The binder, a 66-residue minibinder, covered a patch of Holliday junction resolvase made of one exposed helix and two neighbouring loops. The helix presented charged and polar side chains around a valine, while the loops contributed a pair of leucines. All structures and outcomes described here were predicted by a model, and none was measured.

Target sequence: MKYVITVEGIEAAPQGSKRHIGRGIMIESCKRVKSWRDAVRVEANKVVGELIEEPVHIDLVFWFHRPKSHLNAKGELKQSAPKYPTTRNKGDIDKLCRSTLDALTLSAIADDSQVVSLQAQKYYCDKKYTIKPHSMITIQTICKGSGDE

Starting binder sequence: GLEEYEDQKLLEQLQRSLAQVERILEYIKNNPEAGDEETVSGHRLSREVIKREIAEAKERIRRYQQ

This is the structural model for those sequences.
Amino acid sequence: MKYVITVEGIEAAPQGSKRHIGRGIMIESCKRVKSWRDAVRVEANKVVGELIEEPVHIDLVFWFHRPKSHLNAKGELKQSAPKYPTTRNKGDIDKLCRSTLDALTLSAIADDSQVVSLQAQKYYCDKKYTIKPHSMITIQTICKGSGDE
Amino acid sequence: GLEEYEDQKLLEQLQRSLAQVERILEYIKNNPEAGDEETVSGHRLSREVIKREIAEAKERIRRYQQ
């Protein structure tokens, strides 16, 4: 079984540590990650009509908005612009995975211990395709032969 | 036609999704350790979004049948 959950109109937000973040930064970070988890839950609930209880492989792809500061006055990508979203405010890939898996628990899967294989990538949106920020979540059950029996 | 068939399939999926969200909310109510306040509020939001989309799909289907 393969499920595809697409979350549009929002950038993924990383799970943060309460003890590591200052109070003002923690409030803004909490609002962002809550909004992200809500968006994931809504889209997962639309796609998954019964919680998956089998072992799964999950693939996560996050597309972030490329800031205008990466472009010159002609709208071309600057030579100094990073190829990948490596700034701290976009979040570490493991923290993006953590926040996403938390939202998928009790929306698509019963428990995050079911995730036996995980792959994740983050990208900037490609200006050639006018792609808006979004994320793609693919859940694939692994034990289909045993599960069908 | 095709648009009505697709909206009928969407309605069936959304109705299954609503039933699942209701089961999840009932499960958390009976098992408070299974979910925190954010999880409950997130599923309540999902429920309201899905109810709205059900109503919209039903209205489109009604228009096709007129």
């Amino acid at each position: 079984m393969k499920y595809v959950i697409t979350v549009e109109g929002i950038e993924a937000a990383p799970q943060g540590s309460k003890r590591h973040i200052g109070r003002g930064i923690m409030i803004e970070s909490c609002k962002r990650v809550k909004s992200w988890r809500d968006a994931v839950r809504v889209e997962a609930n639309k796609v998954v009509g019964e919680l998956i209880e089998e072992p799964v492989h999950i693939d996560l792809v996050f597309w972030f908005h490329r800031p205008k500061s990466h472009l010159n006055a002609k709208g071309e990508l600057k030579q100094s612009a990073p190829k990948y979203p490596t700034t701290r405010n976009k979040g570490d890939i493991d923290k993006l995975c953590r926040s996403t898996l938390d939202a998928l628990t009790l929306s698509a899967i019963a428990d995050d211990s079911q995730v036996v294989s995980l792959q994740a990538q983050k990208y900037y949106c490609d200006k050639k395709y006018t792609i808006k920020p979004h994320s793609m979540i693919t859940i694939q059950t692994i034990c289909k032969g045993s599960g069908d029996e | 036609g095709l648009e009505e068939y697709e909206d009928q399939k969407l309605l069936e999926q959304l109705q299954r999704s609503l039933a699942q969200v209701e089961r999840i909310l009932e499960y958390i109510k009976n098992n408070p350790e299974a979910g925190d306040e954010e999880t409950v509020s997130g599923h309540r939001l999902s429920r309201e979004v899905i109810k709205r989309e059900i109503a919209e799909a039903k209205e489109r289907i009604r228009r096709y049948q007129q």

From the binder's first helix, Gln13 and Ser17 hydrogen-bonded to the target backbone. The second helix lay along the target's helix, with salt bridges from binder Glu38 to target Arg37 and Arg41 and from binder Glu53 to target Lys46. Each candidate was built from the best design so far, the incumbent, and compared with it.

The first candidate, V49D, replaced a second-helix valine that rested on target Val42. In the model, the change appeared to leave the binder worse at binding. No reliable pose emerged, probably because a charged carboxylate was a poor partner for a nonpolar side chain.

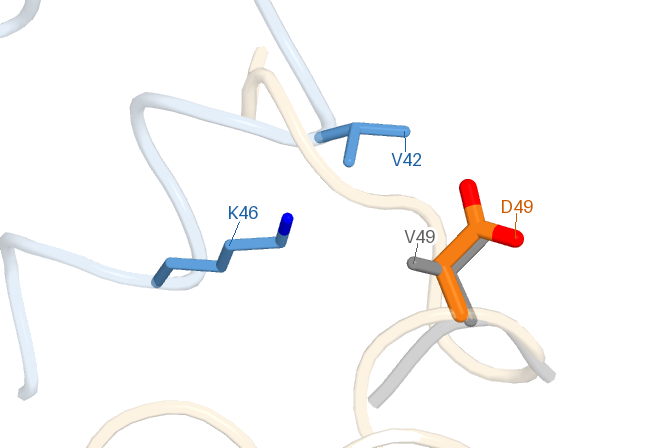
V49D laid onto the earlier pose near target Val42 and Lys46, with the old side chain gray, the new one orange and target residues blue. Throughout, dashed lines are the polar contacts of just the one model drawn; only those that persist from model to model count as bonds in the text.

The next candidate combined L2P and T39Q. Binder Leu2, at the start of the first helix, had no lasting target contact, and Thr39, in the second, grazed target Arg41. The pair seemed to help predicted binding, and both changes were kept. Binder Pro2 made no lasting contact either, while Gln39 lightly touched target Arg41, Thr105 and Leu106. Binder Ser17 and Glu38 gained packing against target Lys46 and Arg41, respectively. Glutamine's reach may have helped, but neither change was tested alone.

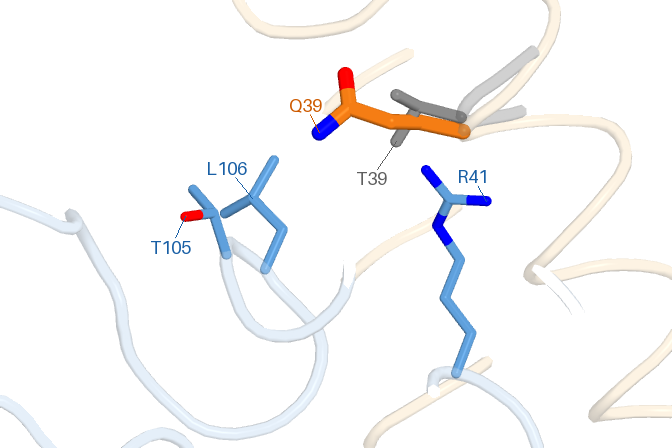
T39Q with target Arg41, Thr105 and Leu106.

L45F enlarged a second-helix leucine lying against target Asp38 and Val42. Modelling suggested that the binder lost affinity. The phenylalanine kept both partners, but binder Ser17 lost its packing against target Lys46, as did binder Glu38 against target Lys34 and Arg41. The ring may have nudged the binder out of its seat.

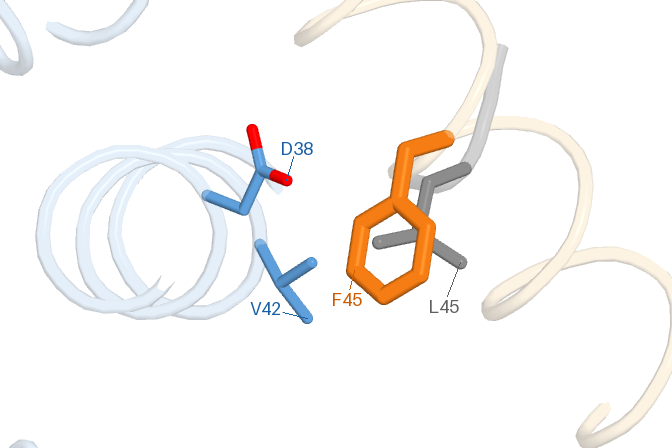
L45F with target Asp38 and Val42.

S17G removed a first-helix side chain that hydrogen-bonded to the backbone of target Asn45 and Lys46 and leaned on the latter. Relative to the incumbent, predicted affinity was greatly raised, and the change was carried forward. The glycine only brushed target Asn45, and binder Ile28 lost its contact with target Leu106. These losses did not explain the gain, though removing the side chain may have let the helix sit more comfortably.

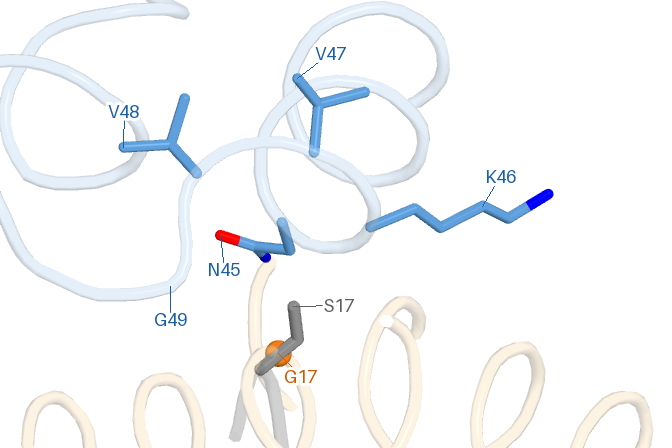
S17G with the target stretch from Asn45 to Gly49.

A34L altered a binder loop residue that just reached target Leu106. With the incumbent as reference, computed affinity decreased. The leucine made the same marginal contact, while binder Ile24 came away from target Leu51. The extra bulk apparently bought no useful packing.

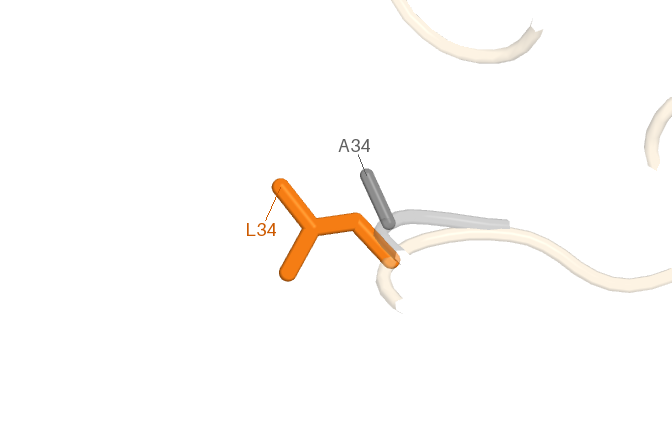
A34L, with no target residue near enough to be drawn.

S46F replaced a second-helix serine that nestled against target Val42 and Asn45, hydrogen-bonding to the backbone of the former and to the latter. With this change, the binder was predicted to rank far below the incumbent. It had no dependable pose, suggesting that a large ring without a hydroxyl could neither fit the space nor replace the bonds.

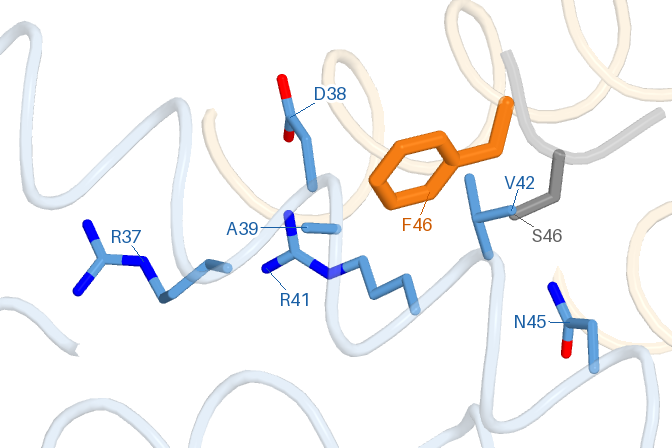
S46F with target residues including Asp38, Arg41, Val42 and Asn45.

G42H and E53Q came together in the second helix. Binder Gly42 had skimmed target Asp38 and Arg41, and binder Glu53 had packed and formed a salt bridge with target Lys46. In the model, the pair left the binder much worse at binding, and it could not be placed with confidence. Crowding at the glycine site or loss of the charge pair could each have been responsible.

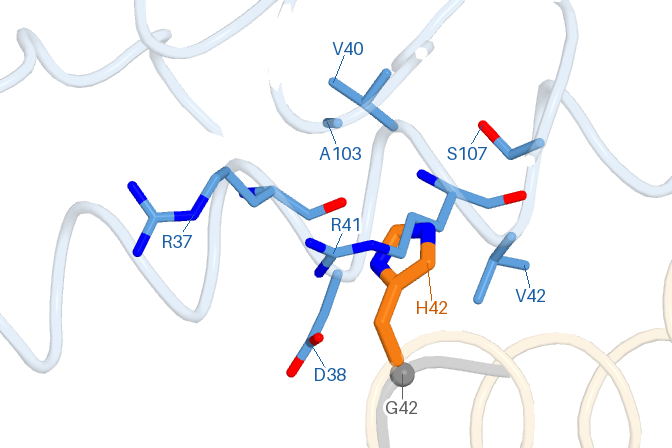
G42H laid onto the earlier pose among target residues including Asp38, Arg41 and Val42.

G42Q changed that same glycine, next to target Asp38 and Arg41, on its own. It seemed to hurt predicted binding badly. The pose was uncertain even with binder Glu53 retained, so the helices probably approached too closely here to admit a long side chain.

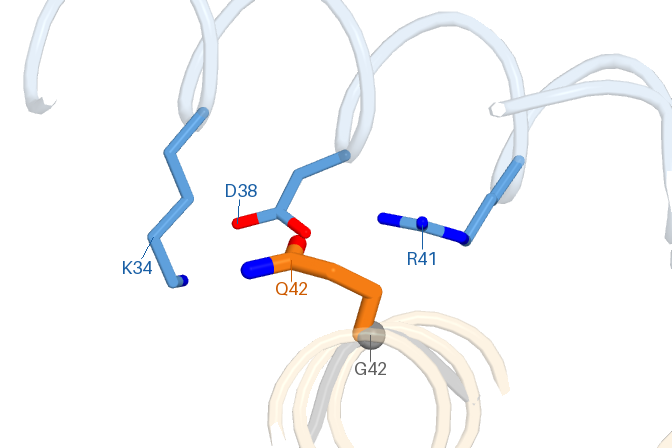
G42Q laid onto the earlier pose with target Lys34, Asp38 and Arg41.

S46E put glutamate in place of the binder serine that bonded to target Val42 and Asn45. Modelling suggested a large loss of affinity. No convincing complex formed. Glutamate was likely too long, and its carboxylate could not donate a hydrogen bond to a backbone carbonyl.

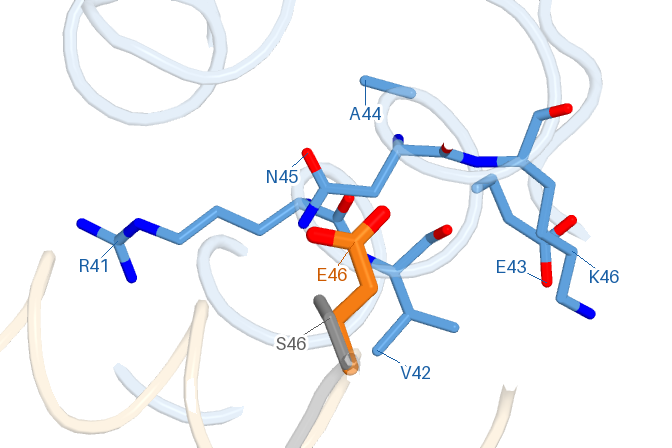
S46E laid onto the earlier pose with target Arg41 through Lys46.

Q39E gave a charge to the binder glutamine that lightly touched target Arg41, Thr105 and Leu106. Relative to the incumbent, predicted affinity was sharply lowered. The glutamate grazed only Arg41 of the target. Binder Glu38 lost its packing on that arginine and came near the like charge of target Asp38. Binder Ile24 shifted from target Leu51 to Leu106, and binder His43 from target Leu106 to Ser107. A second acid beside Glu38 may have unsettled the local charge pairing.

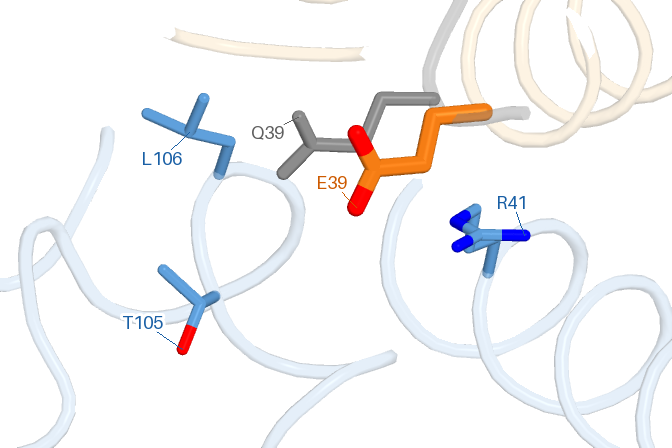
Q39E with target Arg41, Thr105 and Leu106.

S46D placed a shorter acid at the serine held against target Val42 and Asn45. Computed affinity fell steeply from that of the incumbent, and no trustworthy pose remained. Aspartate was still larger than serine and lacked its donor group, so size, charge and lost hydrogen bonds were all plausible causes.

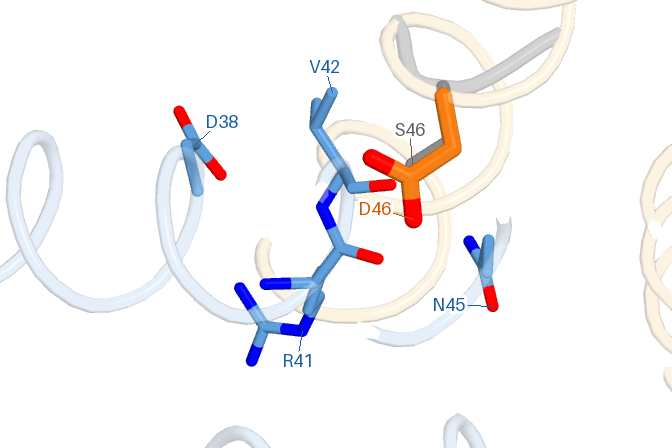
S46D laid onto the earlier pose with target Asp38, Arg41, Val42 and Asn45.

I24V trimmed a first-helix isoleucine that, in the incumbent, lay against target Leu51. With this change, the binder was predicted to rank above the incumbent, which it replaced. The valine settled against target Leu106, and binder Ile28 regained its contact there. A smaller branched side chain may have let both residues approach that leucine.

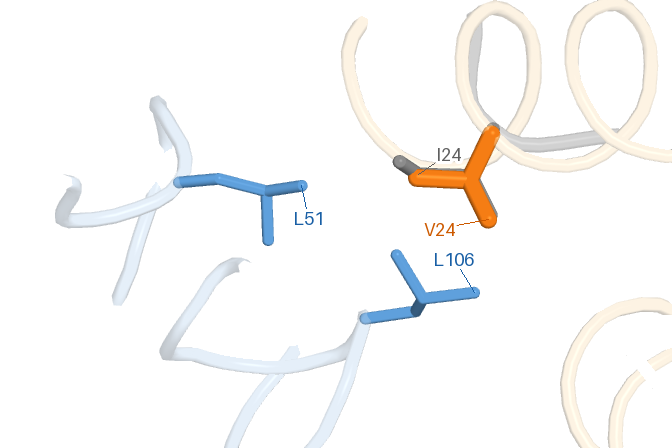
I24V with target Leu51 and Leu106.

Another candidate paired G17E with S46T. Binder Gly17 had faint contact with target Asn45 and Gly49, and binder Ser46 still bonded to target Val42 and Asn45. In the model, the binder appeared far worse at binding, with no reliable placement. Threonine kept a hydroxyl but added a methyl group, and glutamate restored bulk where its removal had helped. Either could have crowded the interface.

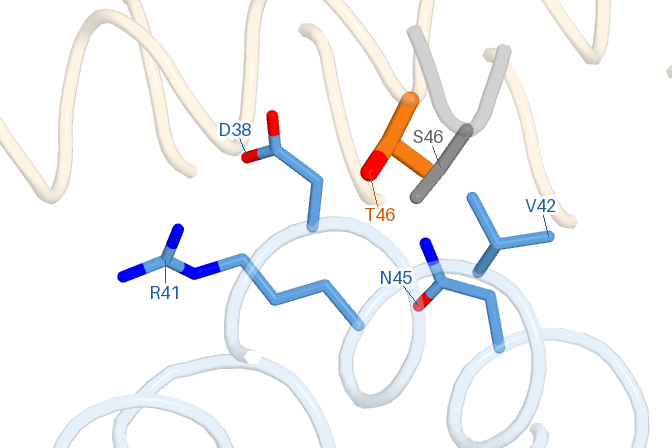
S46T with target Asp38, Arg41, Val42 and Asn45.

Q20M replaced a first-helix glutamine lying over Gly49 and Glu50 of a target loop. It seemed to hurt predicted binding severely. Methionine kept those partners and added target Val48, Leu51 and Ser107, but binder Glu38 and Glu53 lost their packing against target Lys34 and Lys46, respectively. Wider local contact may have come at the expense of the fit elsewhere.

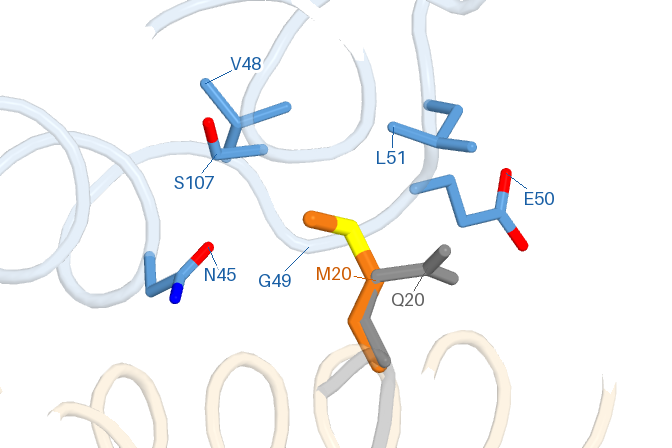
Q20M with target Asn45, Val48 through Leu51, and Ser107.

H43L exchanged a second-helix histidine that packed against target Leu106 and hydrogen-bonded to its backbone. Modelling suggested that the binder gained affinity, and the change was kept. The leucine only brushed target Asn45, Leu106 and Ser107, and binder Ile28 lost its packing on target Leu106. However, binder Ser46 gained a hydrogen bond to the backbone of target Arg41, so the benefit may have come from better seating of the helix.

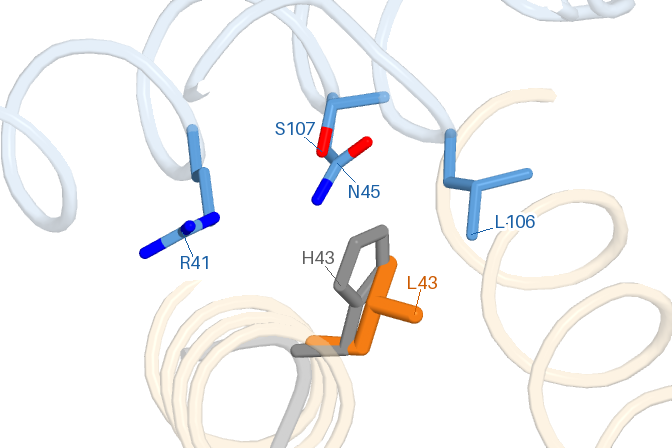
H43L with target Arg41, Asn45, Leu106 and Ser107.

R16I and E53T were made together. Binder Arg16, in the first helix, had just reached target Gly49, while binder Glu53 held its salt bridge and packing with target Lys46. Relative to the incumbent, predicted affinity was greatly lowered, and the pose was unresolved. Loss of the salt bridge was a plausible cause, although Glu53 was never changed alone.

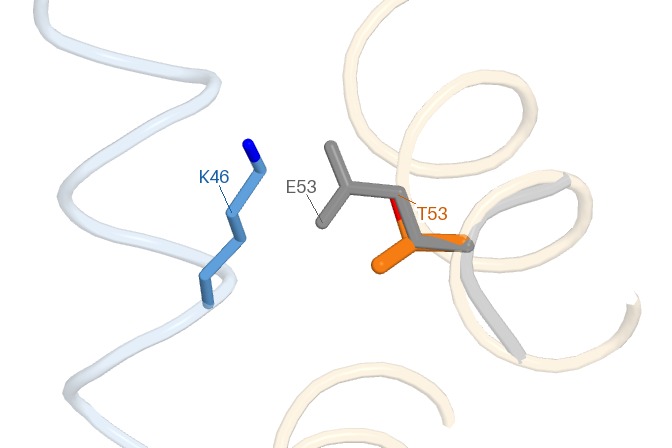
E53T laid onto the earlier pose with target Lys46.

The best design carried L2P, S17G, I24V, T39Q and H43L. It was predicted to bind far better than the starting design, with a confidently modelled interface.

Final binder sequence: GPEEYEDQKLLEQLQRGLAQVERVLEYIKNNPEAGDEEQVSGLRLSREVIKREIAEAKERIRRYQQ

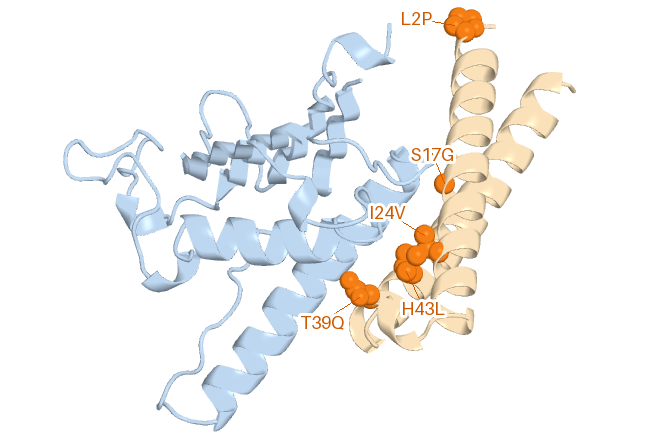
The final complex, with the target pale blue, the binder pale orange and side chains that differ from the start as orange spheres.

Taken together, the predictions favored small binder residues facing the target helix: glycine at positions 17 and 42, and serine at 46, hydrogen-bonding to target Asn45 and the backbone of Arg41 and Val42. Around them, they favored modest aliphatic side chains. Binder Leu45 and Val49 covered target Val42, leucine was preferred to histidine at binder position 43, and binder Val24 met the target's loop leucines, resting on Leu51 in the final model. Binder Leu14, Val21 and Ile50, never varied, packed around target Asn45 and Lys46.

At the edges, the favored design kept binder Glu38 paired with target Arg37 and Arg41, binder Glu53 paired with target Lys46, and binder Gln13 and Arg23 bonded to the target backbone. Glutamine was preferred to methionine at binder position 20 and to glutamate at 39. The predictions disfavored added bulk at binder positions 34, 42, 45 and 46, and acids at 39, 46 and 49. On this surface, a close fit of the whole binder appeared to matter more than the reach of any one side chain.